Substitutions in a minibinder against the phosphatase CobC

The target is the putative alpha-ribazole-5′-phosphate phosphatase CobC from Methylococcales.

Target sequence: MSRVIIDLLRHGEVDGGLCLGRGCDVPLNARGWSQMRAMLPEHPPWTGIATSPLRRCAEFAGELAGRLGVELRVDERLGELGFGEWEGRPWSELYERHGGQLSDFQRRPDRSPAPDGEHYPDFETRVAAAWEELLGLPGGRHWLVVAHAGTIRAILRRVLEFPVTRLFGIDVPPACLSRIVRDGADAPRLVFHGGRP

Starting binder: MSTVRVRPASAGFAIARRTRLRKPDGRELEAFAYLTGASPERYEVRFIVYDADEPLSEVEVVTVYLPRPRSEADGDSVEVDLDRVVAEL

Modelled complex:
């Protein structure tokens, strides 16, 4: 009864190829809904759902929680990294006009925030707090966390303890599902990344 | 008149409040409600509205703005008249 299972689900596709951080609250597009719904097994195992407050996560999480009859927790700490002045701009534009800054961010996100953006150590701290709170809940639960690529990478970095310079060595495509298990007081384990529940 | 009461997160998360809505045409819907923002003068309460009986139905989002209470005696919570939510659907 001391096992905690936490599944991480990245939101599905949104329109426009945009830099979508904490300050951008766009909804899923139709393909994004389809991608996320395709990840649902015939008998979903989740006994509770936690979500980023942003529409692209919370809308799916809310519908699913309602359908399953389970608790929904909305947690501001699970929101994506704040991208400041990059928010809502096409990635193609950012690469063309700010490619050096973007490359610096990708290599050292801990030192090279977007202009007026959230500092990565602060982001990592808030995501870790949400993560540790979920891990600390009573055992025998299977949580689904609906969040963002940056949030999921931060959790995986905490679990696997890899250097921040390797952060973007992990792809997190739309509707990517990952499973983490912790037994008792043992360190959490990544069971799969990009798998099916 | 039906209402739902929501509170801001005190520890970084909020348990969203499940409630039922009835449209004028008699359809019953469900919603999750949570407090998502505030200004000095008002609260912002978001409703994620769905039809539990229709799988793959479209989700609707309604935001209700309410005046900030003068007193903090009841822990920064706000009560929303669900007729206001239905009027926006």
């Amino acid at each position: 009864m001391s096992r905690v299972i936490i599944d991480l689900l990245r939101h599905g596709e949104v329109d426009g190829g945009l830099c979508l951080g904490r300050g951008c609250d766009v909804p899923l597009n139709a393909r994004g809904w389809s991608q996320m719904r395709a990840m649902l097994p015939e008998h979903p195992p989740w006994t509770g759902i936690a979500t980023s407050p942003l529409r692209r996560c919370a809308e799916f999480a809310g519908e699913l929680a309602g359908r399953l009859g389970v608790e929904l927790r909305v947690d501001e700490r699970l929101g994506e990294l704040g991208f400041g002045e990059w928010e809502g701009r096409p990635w193609s534009e950012l690469y063309e006009r700010h490619g050096g800054q973007l490359s610096d961010f990708q290599r050292r996100p801990d030192r090279s925030p977007a202009p007026d953006g959230e500092h990565y150590p602060d982001f990592e701290t808030r995501v870790a707090a949400a993560w540790e709170e979920l891990l600390g809940l009573p055992g025998g639960r299977h949580w689904l966390v609906v969040a963002h690529a940056g949030t999921i990478r931060a959790i995986l970095r905490r679990v696997l303890e890899f250097p921040v310079t390797r952060l973007f060595g992990i792809d997190v495509p739309p509707a990517c599902l990952s499973r983490i298990v912790r037994d008792g007081a043992d360190a959490p384990r990544l069971v799969f990344h990009g798998g099916r529940p | 008149m039906s209402t739902v009461r929501v509170r801001p997160a005190s520890a970084g998360f909020a348990i969203a409040r499940r409630t039922r809505l009835r449209k004028p045409d008699g359809r019953e819907l469900e919603a999750f409600a949570y407090l998502t923002g505030a200004s000095p003068e008002r609260y912002e309460v978001r409703f994620i509205v769905y039809d539990a009986d229709e799988p793959l139905s479209e989700v609707e989002v309604v935001t209700v703005y309410l005046p900030r209470p003068r007193s903090e005696a009841d822990g920064d919570s706000v009560e929303v008249d669900l007729d206001r939510v239905v009027a926006e659907l």

Every structure and binding effect described here is computed, and none has been measured.

Mutant 1. The binder's arginine 46 to methionine and leucine 56 to tyrosine give a variant with poorer predicted binding than the starting design, which remains the incumbent, or best design so far. Arg46, on the fifth strand, forms a salt bridge with target Asp25 and a hydrogen bond to the backbone of target Pro53. Methionine's side chain can supply neither. Leu56, in a loop, lies against target Arg37 and bonds to it through the backbone. The mutant cannot be placed reliably on the target, and the two effects cannot be separated.

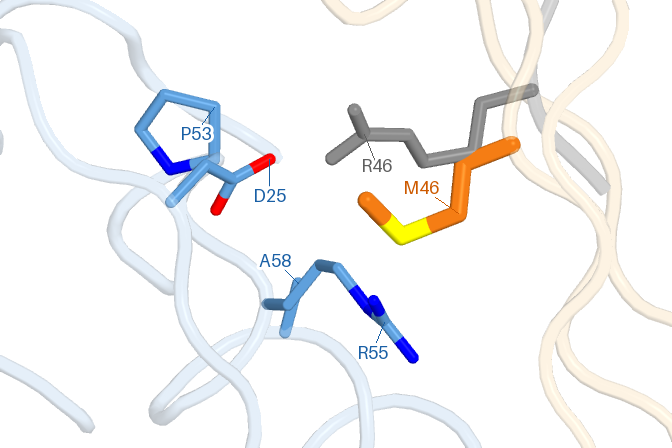
Arginine 46 to methionine near target Asp25, Pro53, Arg55 and Ala58, with the old side chain gray, the new one orange and target residues blue. The close-ups each come from a single predicted structure, whose polar contacts are dashed; some don't hold up in repeat predictions, and the text doesn't count them.

Mutant 2. Relative to the incumbent, leucine 56 to histidine strengthens the predicted association and is carried forward. His56 still rests against target Arg37, although the backbone hydrogen bond disappears. A flat, polar ring may suit an arginine neighbor better than an aliphatic branch does, but the contacts alone do not explain the gain.

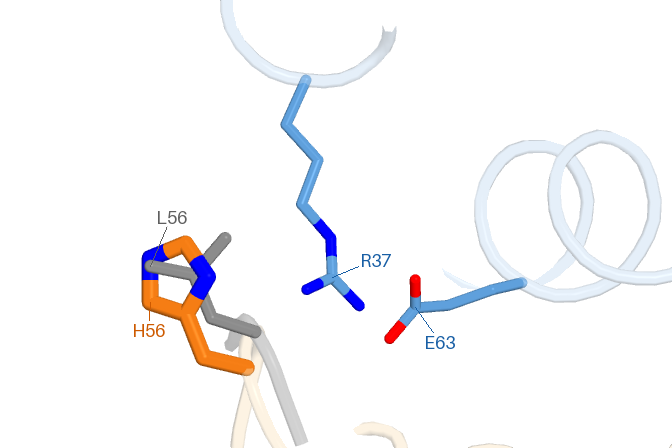
Leucine 56 to histidine, with target Arg37 and Glu63.

Mutant 3. With phenylalanine 13 to valine and threonine 36 to asparagine, predicted binding is stronger than the incumbent's, and both are kept. On the second strand, Val13 retains phenylalanine's contacts with target Arg73 and Asp75 but no longer reaches Glu133. On the fourth, Asn36 grazes target Glu76, as threonine does, and also Pro53. Binder Ile48 loses touch with target Glu59. Valine's preference for strands may help, though neither substitution can be credited alone.

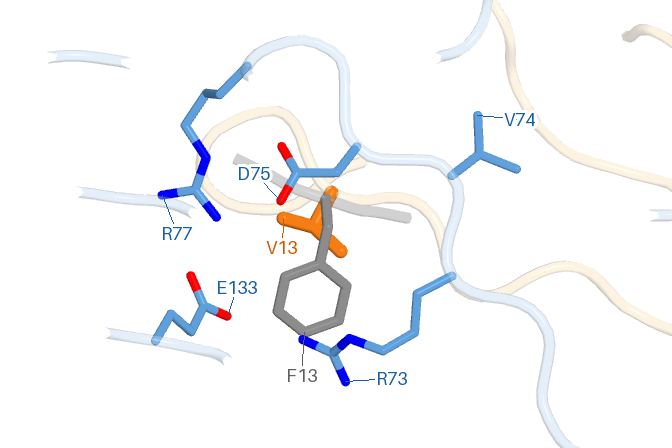
Phenylalanine 13 to valine, with target Arg73, Asp75 and Glu133.

Mutant 4. The computed binding call for valine 13 to glutamate is a loss. Glu13 gives up valine's contacts with target Arg73 and Asp75, and the neighboring Gly12 trades its backbone pairing with target Glu76 for a bond to Glu133. Small gains at binder Ile15 and Arg18 do not compensate. A carboxylate might pair with Arg73, but none of that is seen, perhaps because Asp75 repels it.

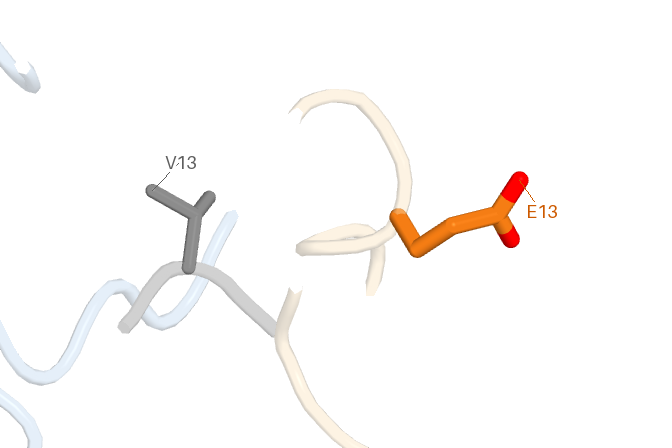
Valine 13 to glutamate, with the old binder laid onto the new pose and no target residue close enough to draw.

Mutant 5. The histidine 56 to glutamine variant has a looser predicted grip than the incumbent. Gln56 keeps the contact with target Arg37 and restores the backbone hydrogen bond, while binder Ser57 loses its bond to target Glu63. Both leucine and glutamine make the Arg37 bond and both trail histidine, which suggests that the ring matters more than this bond.

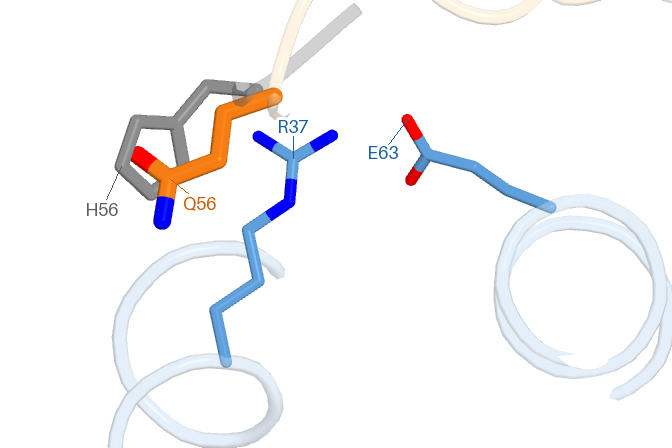
Histidine 56 to glutamine, with target Arg37 and Glu63.

Mutant 6. Phenylalanine 32 to glycine, histidine 56 to leucine and serine 57 to proline together show much poorer predicted binding. Phe32, on the fourth strand, covers target Gly62, Ala65, Gly66 and Leu72, where small helix residues leave room for a broad ring. Glycine leaves this patch bare. Leu56 loses Arg37, while Pro57 keeps serine's backbone bond to that target residue, drops the one to Glu63 and touches Arg67. Removing the phenyl ring is a plausible main cause, but it is not isolated.

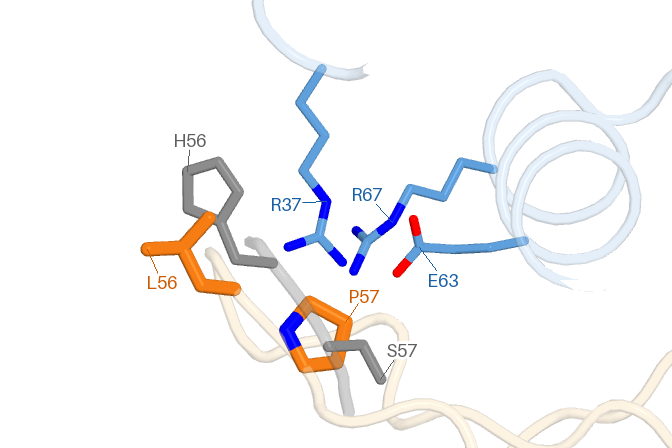
Serine 57 to proline and histidine 56 to leucine, with target Arg37, Glu63 and Arg67.

Mutant 7. Relative to the incumbent, isoleucine 15 to asparagine with valine 59 to serine greatly weakens the modelled association. Ile15, on the second strand, leans on target Glu71, whereas asparagine only skims Leu72 and Arg73. The loop residue Val59 nestles among target Trp33, Glu59 and Glu63. Serine keeps only Glu59, adding a bond to its backbone, and binder His56 loses Arg37. Both substitutions remove nonpolar surface, which the new hydrogen bond apparently cannot replace.

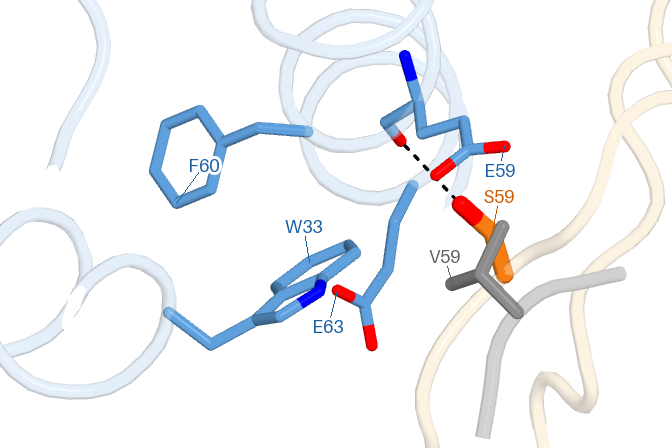
Valine 59 to serine, with target Trp33, Glu59, Phe60 and Glu63.

Mutant 8. Arginine 18 to glutamate with arginine 46 to phenylalanine is predicted to bind far more weakly than the incumbent. Arg18, on the third strand, only brushes target Gly66 and Gly69, near a helix end whose free carbonyls should favor positive charge. Phenylalanine cannot reproduce the bonds from Arg46 to target Asp25 and Pro53. No dependable complex emerges, as in the earlier mutant lacking Arg46, though the charge reversal may share the blame.

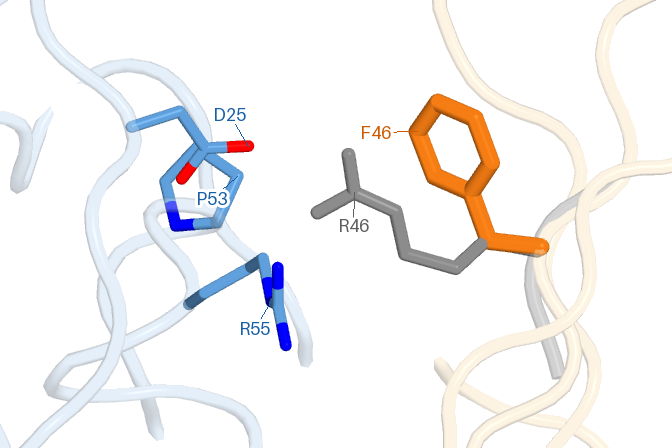
Arginine 46 to phenylalanine, laid onto the earlier design's pose, with target Asp25, Pro53 and Arg55.

Mutant 9. For alanine 14 to tyrosine, the predicted binding call is a loss. Ala14, on the second strand, pairs backbone to backbone with target Val74. Tyrosine preserves this pairing and both touches and hydrogen-bonds to target Glu76, while binder Ile15, Arg18 and Ile48 also gain contacts. The contacts therefore do not explain the result, and a fuller interface need not be a better one.

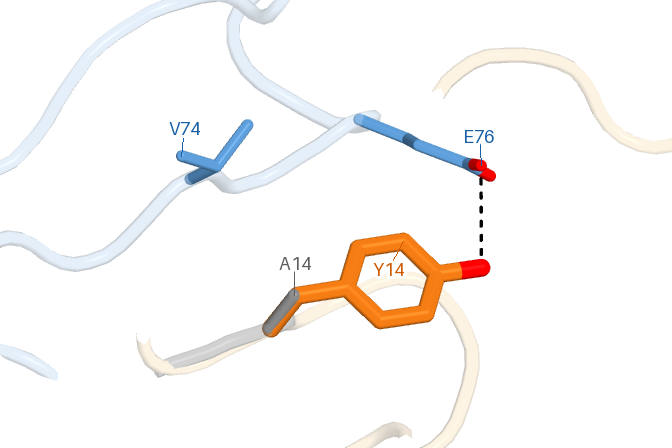
Alanine 14 to tyrosine, with target Val74 and Glu76.

Mutant 10. The valine 61 to serine variant grips the target more tightly in the model and becomes the incumbent. On the sixth strand, valine merely lies against target Glu59. Serine hydrogen-bonds to that residue and touches target Arg55, and binder Ile48 regains its contact with Glu59. A small hydroxyl probably suits this charged stretch of helix better than methyl groups do.

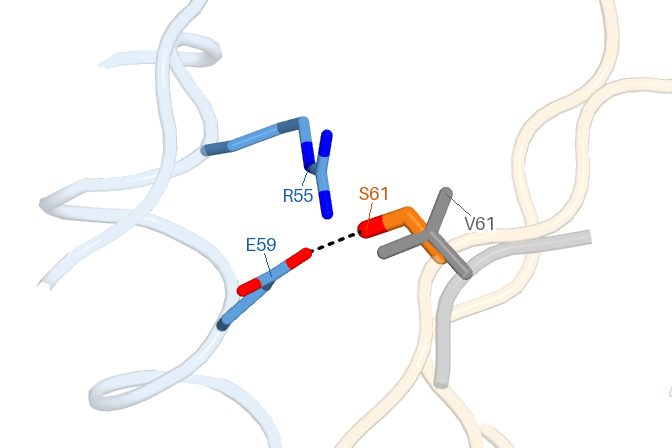
Valine 61 to serine, with target Arg55 and Glu59.

Mutant 11. The variant combining arginine 18 to histidine and isoleucine 48 to asparagine shows far poorer computed binding. Ile48, on the fifth strand, sits against target Ala58, Glu59 and Gly62, where a polar amide would probably be costly to bury. Histidine lacks the reach and steady charge of Arg18, which lightly touches target Gly66 and Gly69. The binder's placement becomes uncertain, so both explanations remain tentative.

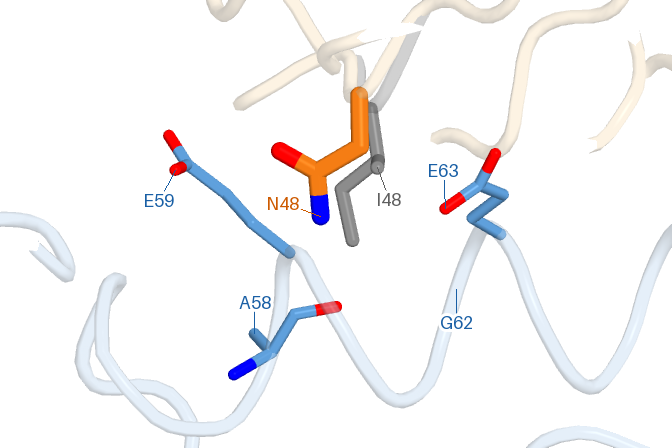
Isoleucine 48 to asparagine, laid onto the earlier design's pose, with target Ala58, Glu59, Gly62 and Glu63.

Mutant 12. Relative to the incumbent, arginine 18 to leucine with valine 59 to proline sharply weakens the predicted association. Leu18 loses even arginine's light touch on the target. Pro59 retains target Trp33 and Glu59 but not Glu63. Binder Tyr50 gains contacts along the helix, while Ile48 loses target Gly62 and Ser57 its bond to target Arg37. Proline may distort the loop, or Arg18 may matter more than its sparse contacts imply.

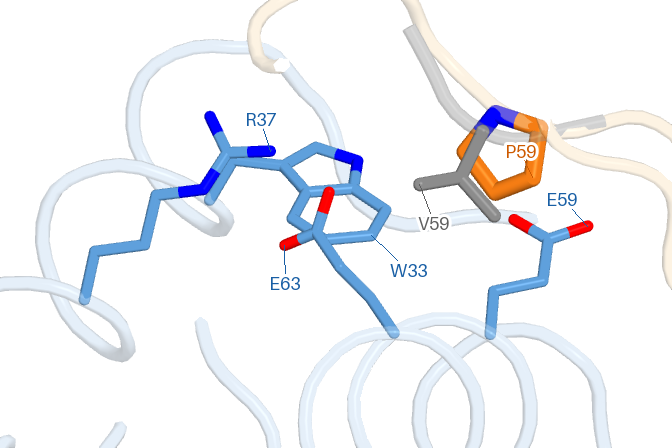
Valine 59 to proline, with target Trp33, Arg37, Glu59 and Glu63.

Mutant 13. Serine 2 to arginine is predicted to be roughly equivalent to the incumbent and is not retained. Neither residue makes lasting contact with the target from this loop at the binder's amino terminus, so the added charge presumably finds no partner.

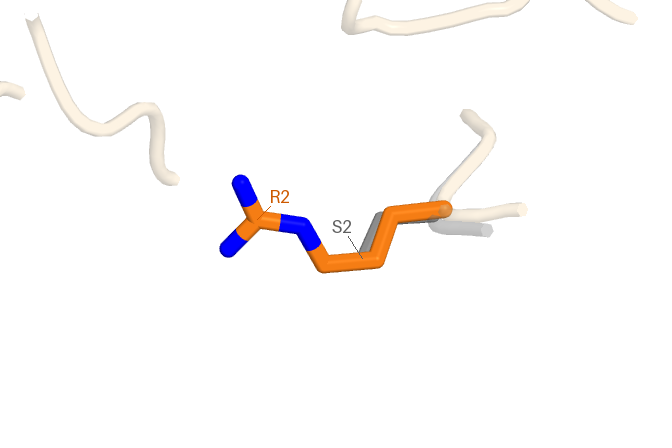
Serine 2 to arginine, with no target residue close enough to draw.

Mutant 14. The computed call for valine 13 to leucine is essentially no change, and valine stays. Leucine meets the same target residues, Arg73 and Asp75, and a new hydrogen bond from binder His56 to target Arg37 brings no clear benefit. Together with the glutamate result, this suggests that position 13 prefers an aliphatic side chain but tolerates some variation in size.

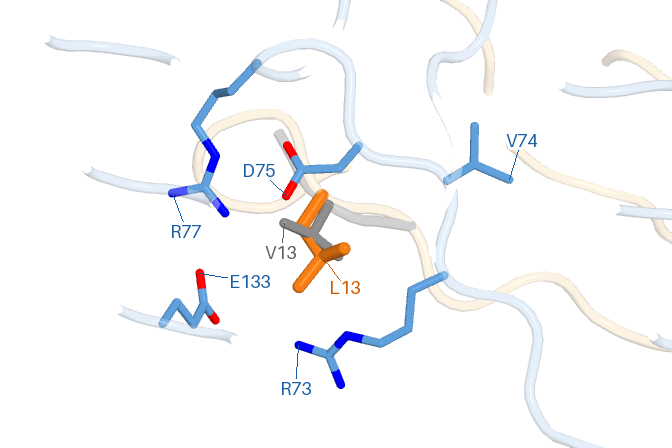
Valine 13 to leucine, with target Arg73, Val74 and Asp75.

Mutant 15. With lysine 23 to leucine, serine 57 to proline and glutamate 60 to arginine, the predicted grip is tighter than before, and all three are carried forward. Position 23, on the third strand, stays clear of the target. Pro57 keeps the backbone bond to target Arg37 and adds contact with Glu63, perhaps also stiffening its loop. Position 60, on the sixth strand, only skims target Glu59 either way, but arginine may relieve repulsion there. Binder Ile48 loses its contact with Glu59. Credit cannot be divided, although proline's presence here argues against its being the main problem in mutant 6.

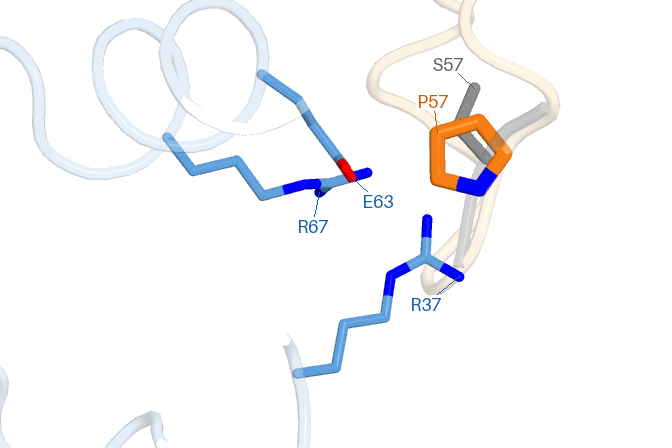
Serine 57 to proline, with target Arg37, Glu63 and Arg67.

Mutant 16. The valine 59 to arginine variant shows poorer predicted binding. Although target Glu59 and Glu63 might seem to invite a positive charge, Arg59 holds neither and also loses Trp33. Binder His56 and Pro57 come away from the target too, and new contacts at Ile48, Tyr50 and Arg60 do not make up the difference. A compact, nonpolar valine appears to anchor this loop.

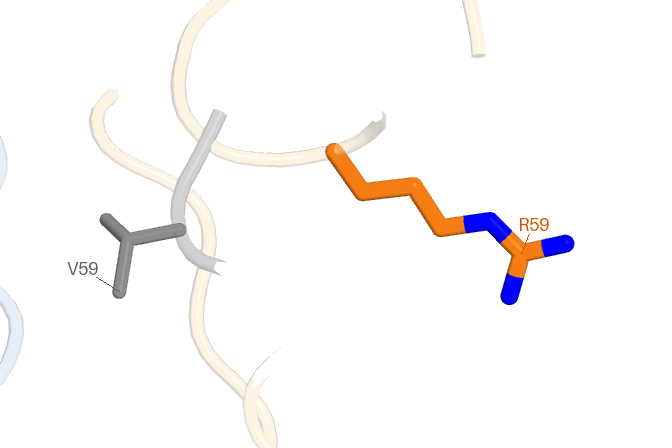
Valine 59 to arginine, with the old binder laid onto the new pose and no target residue close enough to draw.

Mutant 17. Relative to the incumbent, glycine 12 to proline with glutamate 54 to alanine weakens the computed association. Both sit in loops. Pro12 keeps the backbone pairing with target Glu76 and adds contact with it and Arg77, but binder Ala11 loses its bond to Arg77. Ala54 retains the backbone bond to target Arg67 while giving up a complementary charge. Either a constrained backbone or the missing charge could be responsible.

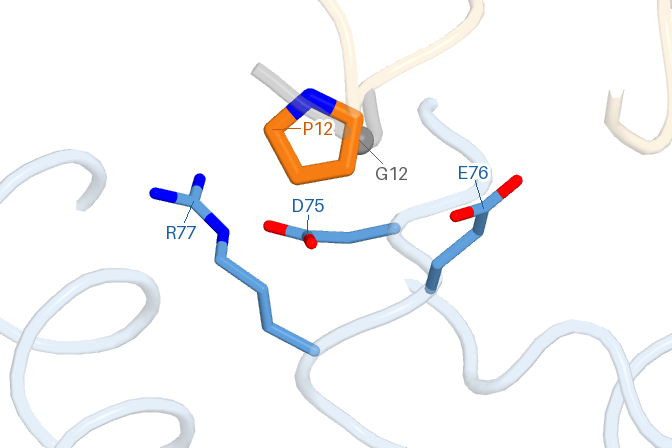
Glycine 12 to proline, with target Asp75, Glu76 and Arg77.

Mutant 18. Aspartate 74 to proline is about equivalent to the incumbent in predicted binding and is not adopted. This binder loop position has no stable target contact with either residue. Binder Arg46 loses its bond to the backbone of target Pro53 but keeps its salt bridge, suggesting that the backbone bond is dispensable.

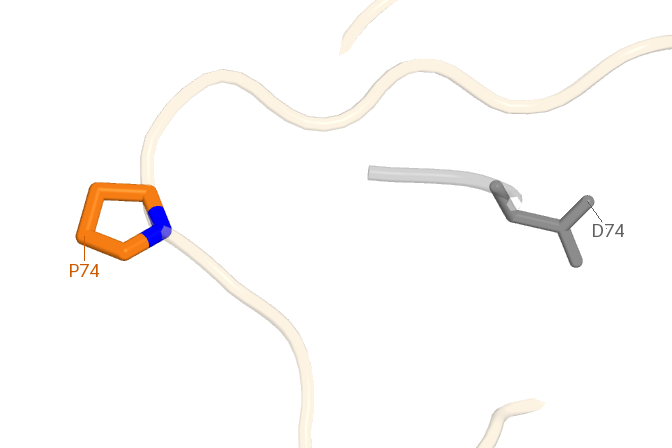
Aspartate 74 to proline, with the old binder laid onto the new pose and no target residue close enough to draw.

The best design is mutant 15, which carries Val13, Leu23, Asn36, His56, Pro57, Arg60 and Ser61. It is predicted to bind far better than the starting design, and its interface is modelled with confidence.

Final binder: MSTVRVRPASAGVAIARRTRLRLPDGRELEAFAYLNGASPERYEVRFIVYDADEPHPEVRSVTVYLPRPRSEADGDSVEVDLDRVVAEL

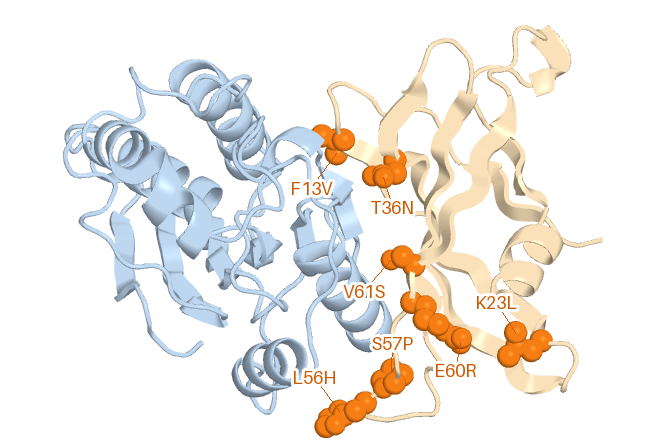
The final complex, with the target pale blue, the binder pale orange and the side chains that differ from the start as orange spheres.

The predictions favor a binder that pairs its backbone with the target's exposed strand and covers the adjacent helix. Binder Gly12, Ala14 and Ala16 bond to target Glu76, Val74 and Leu72, supported by nonpolar side chains at 13 and 15. Valine or leucine serves at 13, and alanine is preferred to tyrosine at 14. Over the helix, the favored design places aromatic Phe32 and aliphatic Ile48 on the small residues from target Ala58 to Gly66. Binder Arg46 pairs with target Asp25, and Arg18 bonds to the backbone of target Gly66. These last four binder residues are replaced only in combinations, so their individual importance is inferred.

The clearest single preferences are histidine at binder position 56 against target Arg37, compact valine at 59 beside target Trp33, and serine at 61 bonded to target Glu59. Pro57 and Arg60 are favored as part of a group. The predictions argue against glutamate at 13, arginine at 59, stripping nonpolar cover from the helix, and removing the arginines at 18 and 46. They offer no reward for the isolated changes at binder positions 2 and 74, away from the interface, or for extra contacts as such.